Tuning a nanobody against a bacterial glyoxalase-like protein

How can a binder suit a surface that mixes acids, bases, greasy side chains and exposed backbone? Covering a nonpolar patch is generally rewarding, but polar groups give up water when buried and need partners in return. This is the problem posed by a site spanning helices, strands and loops of a bacterial glyoxalase-like domain-containing protein. Every structure and outcome here is computed, and none is measured.

Target sequence: MRLPLDHLAVVARTLDEGCAHVRECLGVEMGPGGRHPAMGTHNRLLSLGPDCYLEVIAIDPEAPAPGRPRWFGLDRVDGAPRLATWLLRSSALTEDLARAPEAGRATPMQRDTLRWLISVRDDGTLPMGGTLPSLIEWQTEPLPPARLSDSGCRLRGLTLIHPEPDALRAALAPLDPGDVVTLSAGASAGLSADIDTPQGRRRLF

Starting nanobody: QVQLVESGGGLVQAGGSLRLSCAASGSIFNIYRMGWYRQAPGKQRELVAAIYLSGSIRYADSVKGRFTLSRDNAKNTVYLQMNSLKPEDTAVYYCNVQSVQDYWGQGTQVTVSS

This is the structural model for those sequences.
Amino acid sequence: MRLPLDHLAVVARTLDEGCAHVRECLGVEMGPGGRHPAMGTHNRLLSLGPDCYLEVIAIDPEAPAPGRPRWFGLDRVDGAPRLATWLLRSSALTEDLARAPEAGRATPMQRDTLRWLISVRDDGTLPMGGTLPSLIEWQTEPLPPARLSDSGCRLRGLTLIHPEPDALRAALAPLDPGDVVTLSAGASAGLSADIDTPQGRRRLF
Amino acid sequence: QVQLVESGGGLVQAGGSLRLSCAASGSIFNIYRMGWYRQAPGKQRELVAAIYLSGSIRYADSVKGRFTLSRDNAKNTVYLQMNSLKPEDTAVYYCNVQSVQDYWGQGTQVTVSS
């Protein structure tokens, strides 16, 4: 079953630091976002075209602790902003999670008028260092890409670096993410995206 | 593999200056960002200053006007000139180098006495 790419996620210690990272990498400003009360986080969003977007997400310093480990590994962020993971769009999350159990458990979320289910691990960590995607099933329309202003940015390629790329390939095979994704060997897990911008092709890392 | 050699920390009186340096060596492919973070006891690590490949520099608000980050691309070295030091600048300062992967130095202690 082919799952289309939903969005990319940059994590950072603060929202300002993450947004500055995107500005320096891509030469564009992040658009508006919102808050996630259930996780004590907030975000900013940027269109990557009609079907895809970029999220910068960080712990919301004004939110109370959520009573569980935060998603996206955010409780363990102690460093520089980085492209931390990616998400695939599911139309049947329970079925897709049966084929990708490492992605976590279906977790209901909402932000403003948006509602969705998303895979979250019990300890909040990202599977395979973020190289295995989270899965998201939207329950409201329009989807975020349709709500965002066009930024002039388009995703052209996503490279996943992992110490065991054959294991990553096997884990991704049931999800069939398509040719935009390339796997490579490396000492630790990492992601790199090639993005067309109004200033030319740029790299997000 | 990749080595980050930090130097220049130490003990200094308030109002004084220190210069930190960090040289990156080894099999480093495509350094995109270099800079310094710091961590005070009981606090989370925070950005001090970072320079991108473009030459653009971001500073934490708390250090603007007092700290200057510079880079020697030929030596893959970043320098942090710290002037007008305050007791709240006391922390372990960590060099950070980003390519597709993150690299961190061992840290160097900076202590500013009142």

Residues are numbered sequentially along each chain, without an antibody numbering scheme. Each trial makes a mutation in the baseline, the best design so far, and is judged against it.

1. Q: What does Gln98Arg, in the nanobody's CDR3, do to the design? A: It is computed to be strongly unfavorable. The original glutamine lies against the target's Ala80 and Phe205 and hydrogen-bonds to the backbone of Pro81. With arginine, the complex cannot be modelled reliably, so its contacts are unknown. A longer, charged side chain may fit this spot poorly. The starting design remains the baseline.

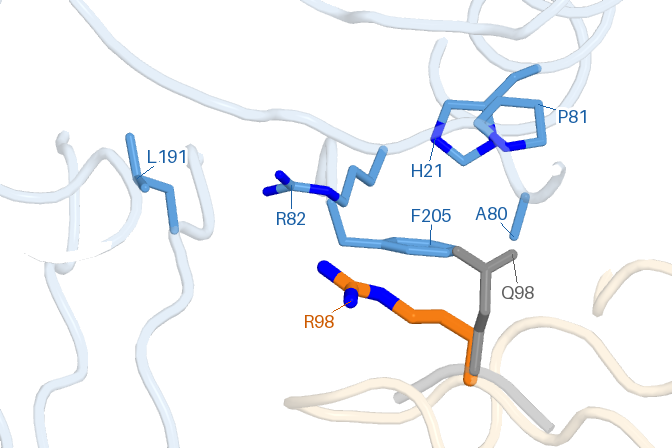
Gln98Arg, with the old side chain in gray, the new one in orange and target residues, including Ala80, Pro81 and Phe205, in blue. Each close-up shows one of several predicted models, with close polar atoms joined by dashes; the text counts only contacts that most of the models share.

2. Q: How does Ser99Glu, next along CDR3, fare? A: The variant is a far poorer predicted binder and is dropped. The serine only grazes the target's Phe205, and the glutamate variant finds no dependable position on the target. So faint a contact does not explain the loss, although added bulk or charge could disturb the loop.

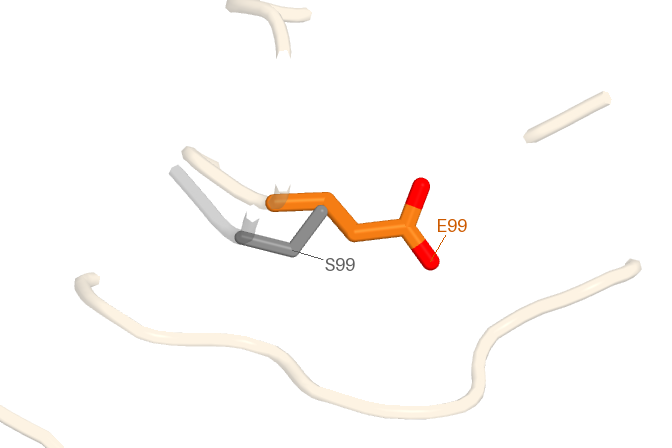
Ser99Glu, with no target residue near enough to draw.

3. Q: What follows from Leu53Lys in CDR2? A: It underperforms badly in silico, and leucine stays. This leucine has no consistent contact with the target, yet replacing it leaves the placement of the nanobody uncertain. The contacts offer no reason, a reminder that residues can matter to a prediction without touching the partner.

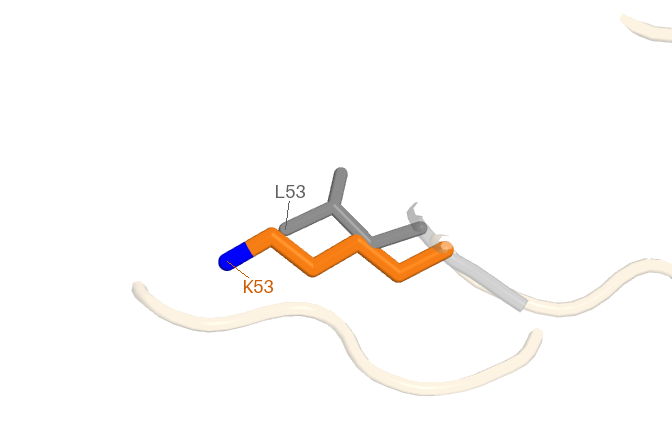
Leu53Lys, with no target residue in drawing range.

4. Q: What is the effect of Asn30Asp in CDR1? A: It is computed to be about neutral. The asparagine just brushes the target's Arg203, whereas the similarly sized but negative aspartate forms a salt bridge with it. Elsewhere, the nanobody's Gln44 stops resting against target Arg13. A new ion pair need not bring a net gain, perhaps because water already serves both charges well. The mutation is not kept.

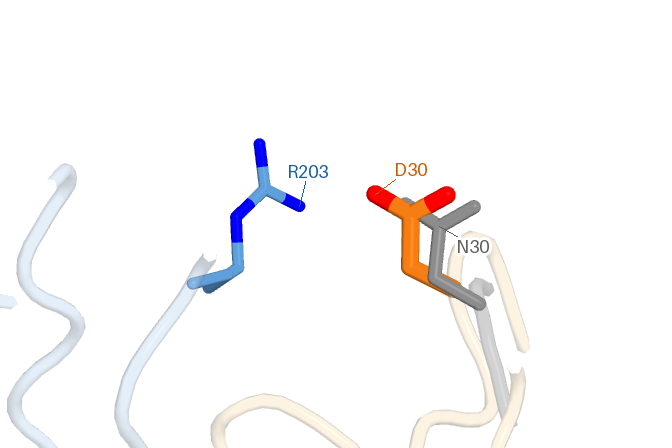
Asn30Asp beside the target's Arg203.

5. Q: And the same exchange at the base of CDR3, Asn96Asp? A: This variant is a much poorer predicted binder, so asparagine is retained. The original side chain makes only glancing contact with the target's Ala80, and the aspartate variant yields no trustworthy complex. Alanine offers a carboxylate no compensating charge, which may contribute, but the cause is unresolved.

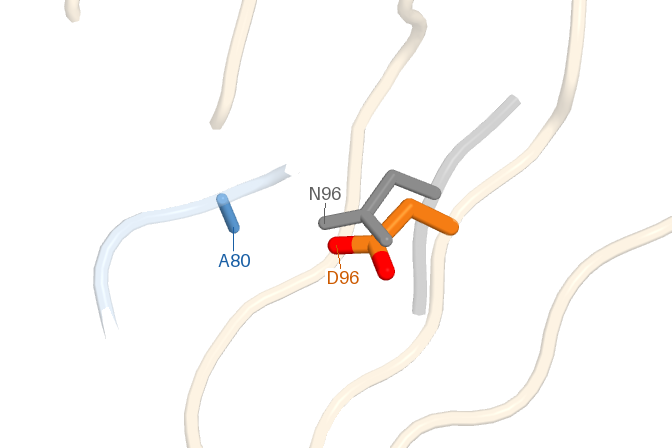
Asn96Asp near the target's Ala80.

6. Q: How does the design respond to Arg58Lys, by CDR2? A: It underperforms by a wide margin in silico. The arginine leans on Ala20 in a target helix, despite the like charge of target Arg23 nearby. Lysine preserves the charge, but no reliable binding arrangement emerges. Arginine's reach or flat guanidinium group may therefore matter more than charge alone. The baseline is unchanged.

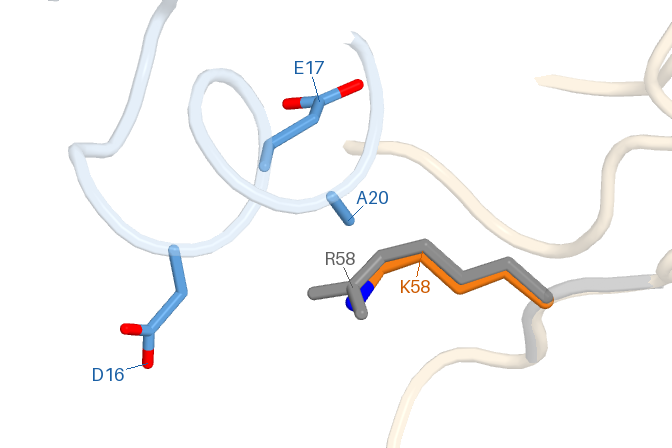
Arg58Lys, with the variant overlaid on the earlier design's pose, beside target Asp16, Glu17 and Ala20.

7. Q: What comes of Tyr32Glu in CDR1? A: The mutation is computed to be favorable and enters the baseline. Tyrosine hydrogen-bonds to the target's Arg203 and rests against both it and Phe205. Glutamate forms a salt bridge with Arg203 while keeping contact with Phe205. That pairing plausibly outweighs the loss of the nanobody's Gln44 packing with target Arg13 and of a hydrogen bond from its Gln101 to target Ser188. Since Asp30 reaches the same arginine without benefit, where the acid sits seems to matter.

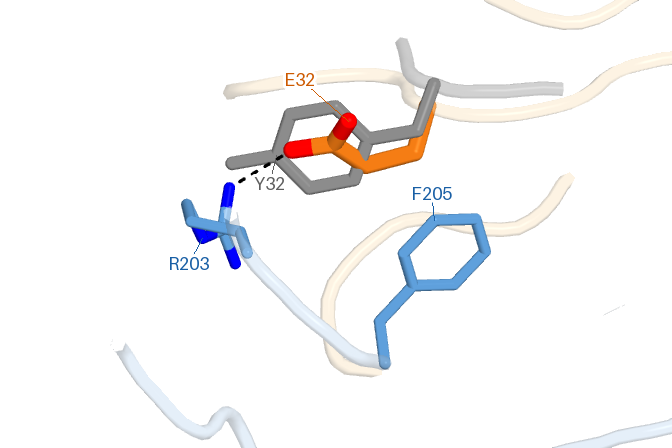
Tyr32Glu with the target's Arg203 and Phe205.

8. Q: What happens with Val100Pro in CDR3? A: It outperforms the baseline in silico and is carried forward alongside Glu32. In the baseline, valine touches the target's Ile161, Gly190, Leu191 and Ser192. Proline gives up Gly190, keeps the others and reaches Phe205. The nanobody's Gln101 also settles against Ile161, while its Arg33 leaves target Pro81. Proline's compact ring probably suits this largely nonpolar patch, and its restricted backbone may help hold the loop in shape.

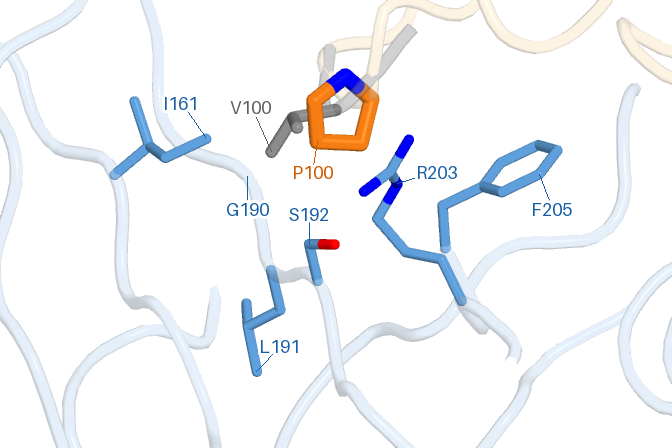
Val100Pro among target residues including Ile161, Leu191, Ser192 and Phe205.

9. Q: How does Tyr52Trp in CDR2 compare? A: It gives a poorer predicted binder and is set aside. Tyrosine hydrogen-bonds to the target's His21 and nestles against His21, Glu24 and Phe205. Tryptophan still touches His21 and Glu24, but loses the hydrogen bond and the Phe205 contact, and the nanobody's Arg58 comes near the like-charged target Arg23. A larger ring apparently cannot replace tyrosine's shape and hydroxyl.

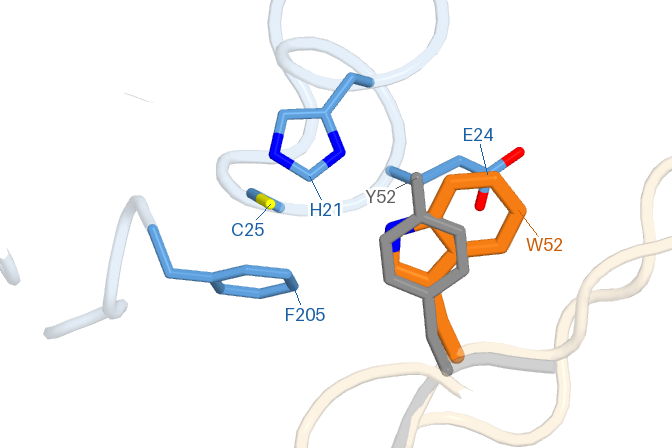
Tyr52Trp amid the target's His21, Glu24, Cys25 and Phe205.

10. Q: What about Ser56Asn, also in CDR2? A: The variant performs on a par with the baseline in silico. Serine and asparagine both hydrogen-bond to the target's Glu24, which suggests that either small donor can serve this carboxylate. The nanobody's Arg58 again approaches target Arg23, here with no evident net cost. Serine stays.

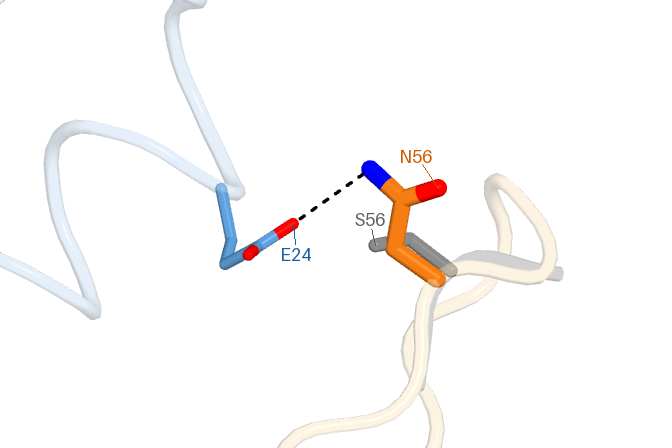
Ser56Asn next to the target's Glu24.

11. Q: Where does Tyr52Pro leave the design? A: It is computed to be highly unfavorable and is discarded. Proline makes only marginal contact with the target's Glu24 and loses tyrosine's hold on His21 and Phe205. Other nanobody residues let go too: Ser56 loses its hydrogen bond to Glu24, Arg58 leaves Ala20, and Pro100 leaves Leu191. Proline is probably too short to bridge the gap, and it may also distort CDR2.

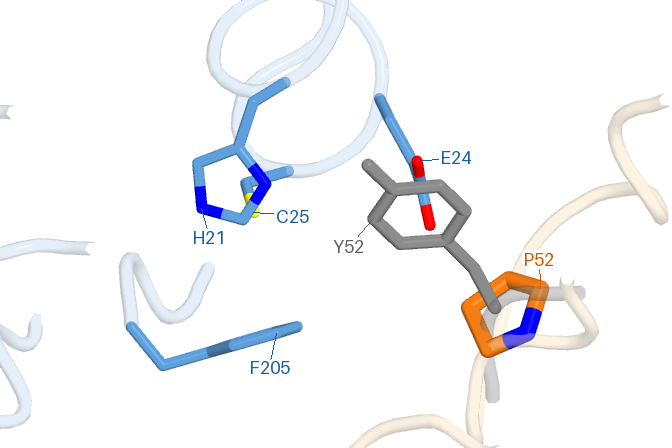
Tyr52Pro with target His21, Glu24, Cys25 and Phe205.

12. Q: How does Gln98Arg behave now that Glu32 and Pro100 are in place? A: It is again a far poorer predicted binder than its baseline, though this time contacts can be read. Arginine keeps touching the target's Phe205 but trades glutamine's hydrogen bond to the Pro81 backbone for one to the Leu191 backbone. The nanobody's Pro100 loses both Leu191 and Phe205, while its Gln101 regains a hydrogen bond to Ser188. The longer side chain seems to intrude on the patch that proline covers. Glutamine is kept.

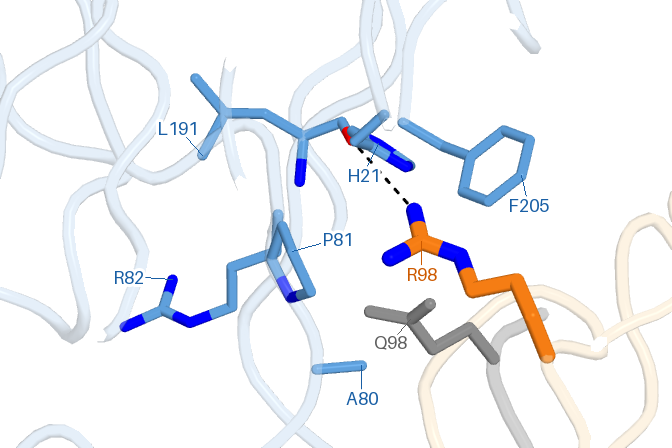
Gln98Arg among target residues including Pro81, Leu191 and Phe205.

13. Q: What does Tyr52Met produce? A: A variant that underperforms in silico and is not adopted. Flexible methionine touches the target's Glu24, Cys25 and Phe205 but loses His21 entirely, and the nanobody's Ser56 no longer hydrogen-bonds to Glu24. Nonpolar contact alone seems insufficient. Tryptophan, proline and methionine all forfeit the hydrogen bond to His21, which points to tyrosine's hydroxyl, although each changes other contacts too.

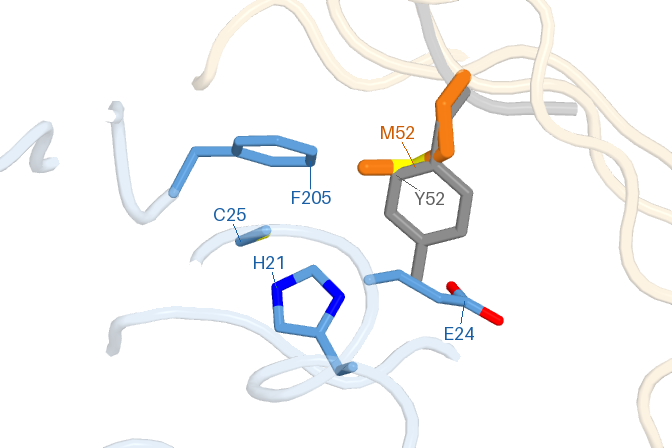
Tyr52Met alongside the target's His21, Glu24, Cys25 and Phe205.

14. Q: How does Asn96Tyr turn out? A: It is computed to be unfavorable, so asparagine stays. Tyrosine presses against the target's Ala80, which asparagine only skims, and the nanobody's Asp102 gains a salt bridge with target Arg82. However, its Gln101 loses contact with Ile161, so the bulky ring may shift CDR3. With aspartate also faring poorly, this position appears to prefer a small, neutral side chain.

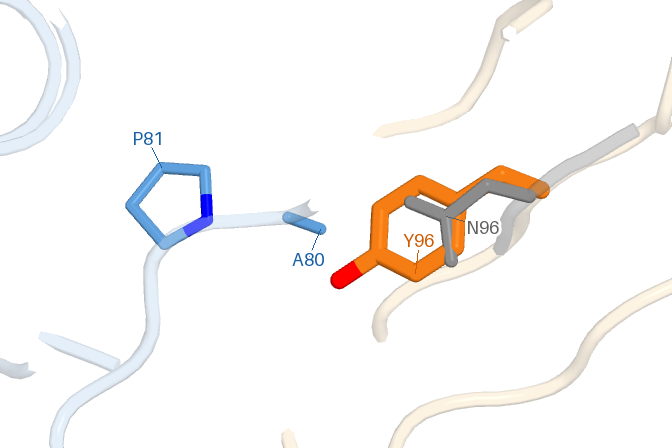
Asn96Tyr beside target Ala80 and Pro81.

15. Q: What is the result of Arg33Lys in CDR1? A: The variant is neither a clearly better nor a clearly poorer predicted binder. Both side chains lie against the target's Phe205, and each offers a hydrocarbon stem and a positive tip that can suit an aromatic ring. The exchange that is so costly at position 58 is tolerated here, but the baseline keeps arginine.

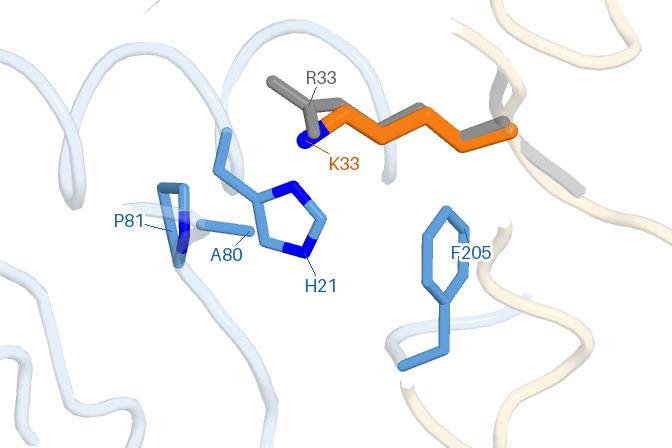
Arg33Lys with target His21, Ala80, Pro81 and Phe205.

16. Q: What does Tyr103Asn in CDR3 do? A: It is computed to make little difference and is not taken up. Tyrosine only brushes the target's Ala187 and Ser188, and asparagine makes no lasting contact. The nanobody's Pro100 slips off Leu191 and its Arg58 nears target Arg23, without an evident net penalty. The ring seems to contribute little at this edge of the interface.

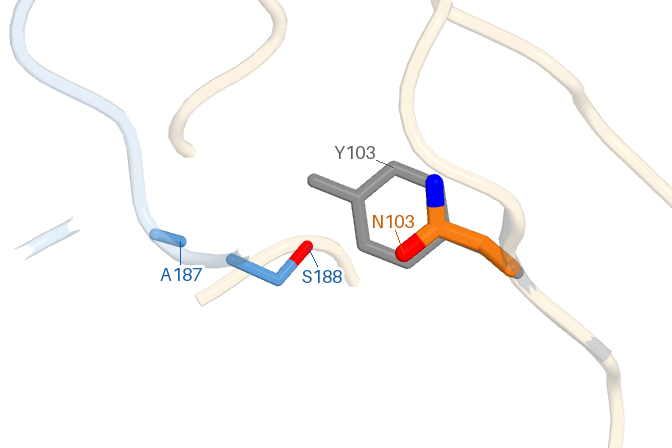
Tyr103Asn near the target's Ala187 and Ser188.

The best design overall carries Tyr32Glu and Val100Pro. It is a far better predicted binder than the starting nanobody, and its interface is modelled with confidence.

Final nanobody: QVQLVESGGGLVQAGGSLRLSCAASGSIFNIERMGWYRQAPGKQRELVAAIYLSGSIRYADSVKGRFTLSRDNAKNTVYLQMNSLKPEDTAVYYCNVQSPQDYWGQGTQVTVSS

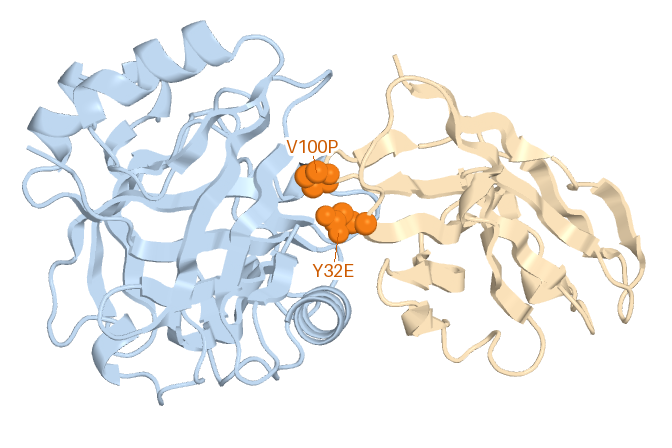
The whole final complex, with the target in pale blue, the nanobody in pale orange and the side chains that differ from the start as orange spheres.

What does this target want from a binder? The predictions favor surrounding its Phe205 with nanobody residues 32, 33, 52, 98 and 100. They favor an acid at 32 to pair with target Arg203, a compact proline at 100 against Ile161, Leu191 and Ser192, tyrosine at 52 to hydrogen-bond with His21, and glutamine at 98 to meet the Pro81 backbone. Arginine is preferred to lysine at 58, over target Ala20. There is latitude for either base at 33, and for serine or asparagine at 56, facing target Glu24.

The nanobody's Gln101 adds contact with Ile161 and the Ser188 backbone. Its framework residues Tyr37, Gln44, Arg45 and Trp104 cover target Arg13 and the loop from Asp78 to Ala80, though none of these positions is tested.

The predictions argue against arginine at 98, against tryptophan, methionine or proline at 52, and against aspartate or tyrosine at 96. They also disfavor glutamate at 99 and lysine at 53, despite little or no direct contact there. An extra salt bridge is no guarantee of a computed gain: the favorable changes improve the pairing or fit at an existing contact while leaving most of the interface in place.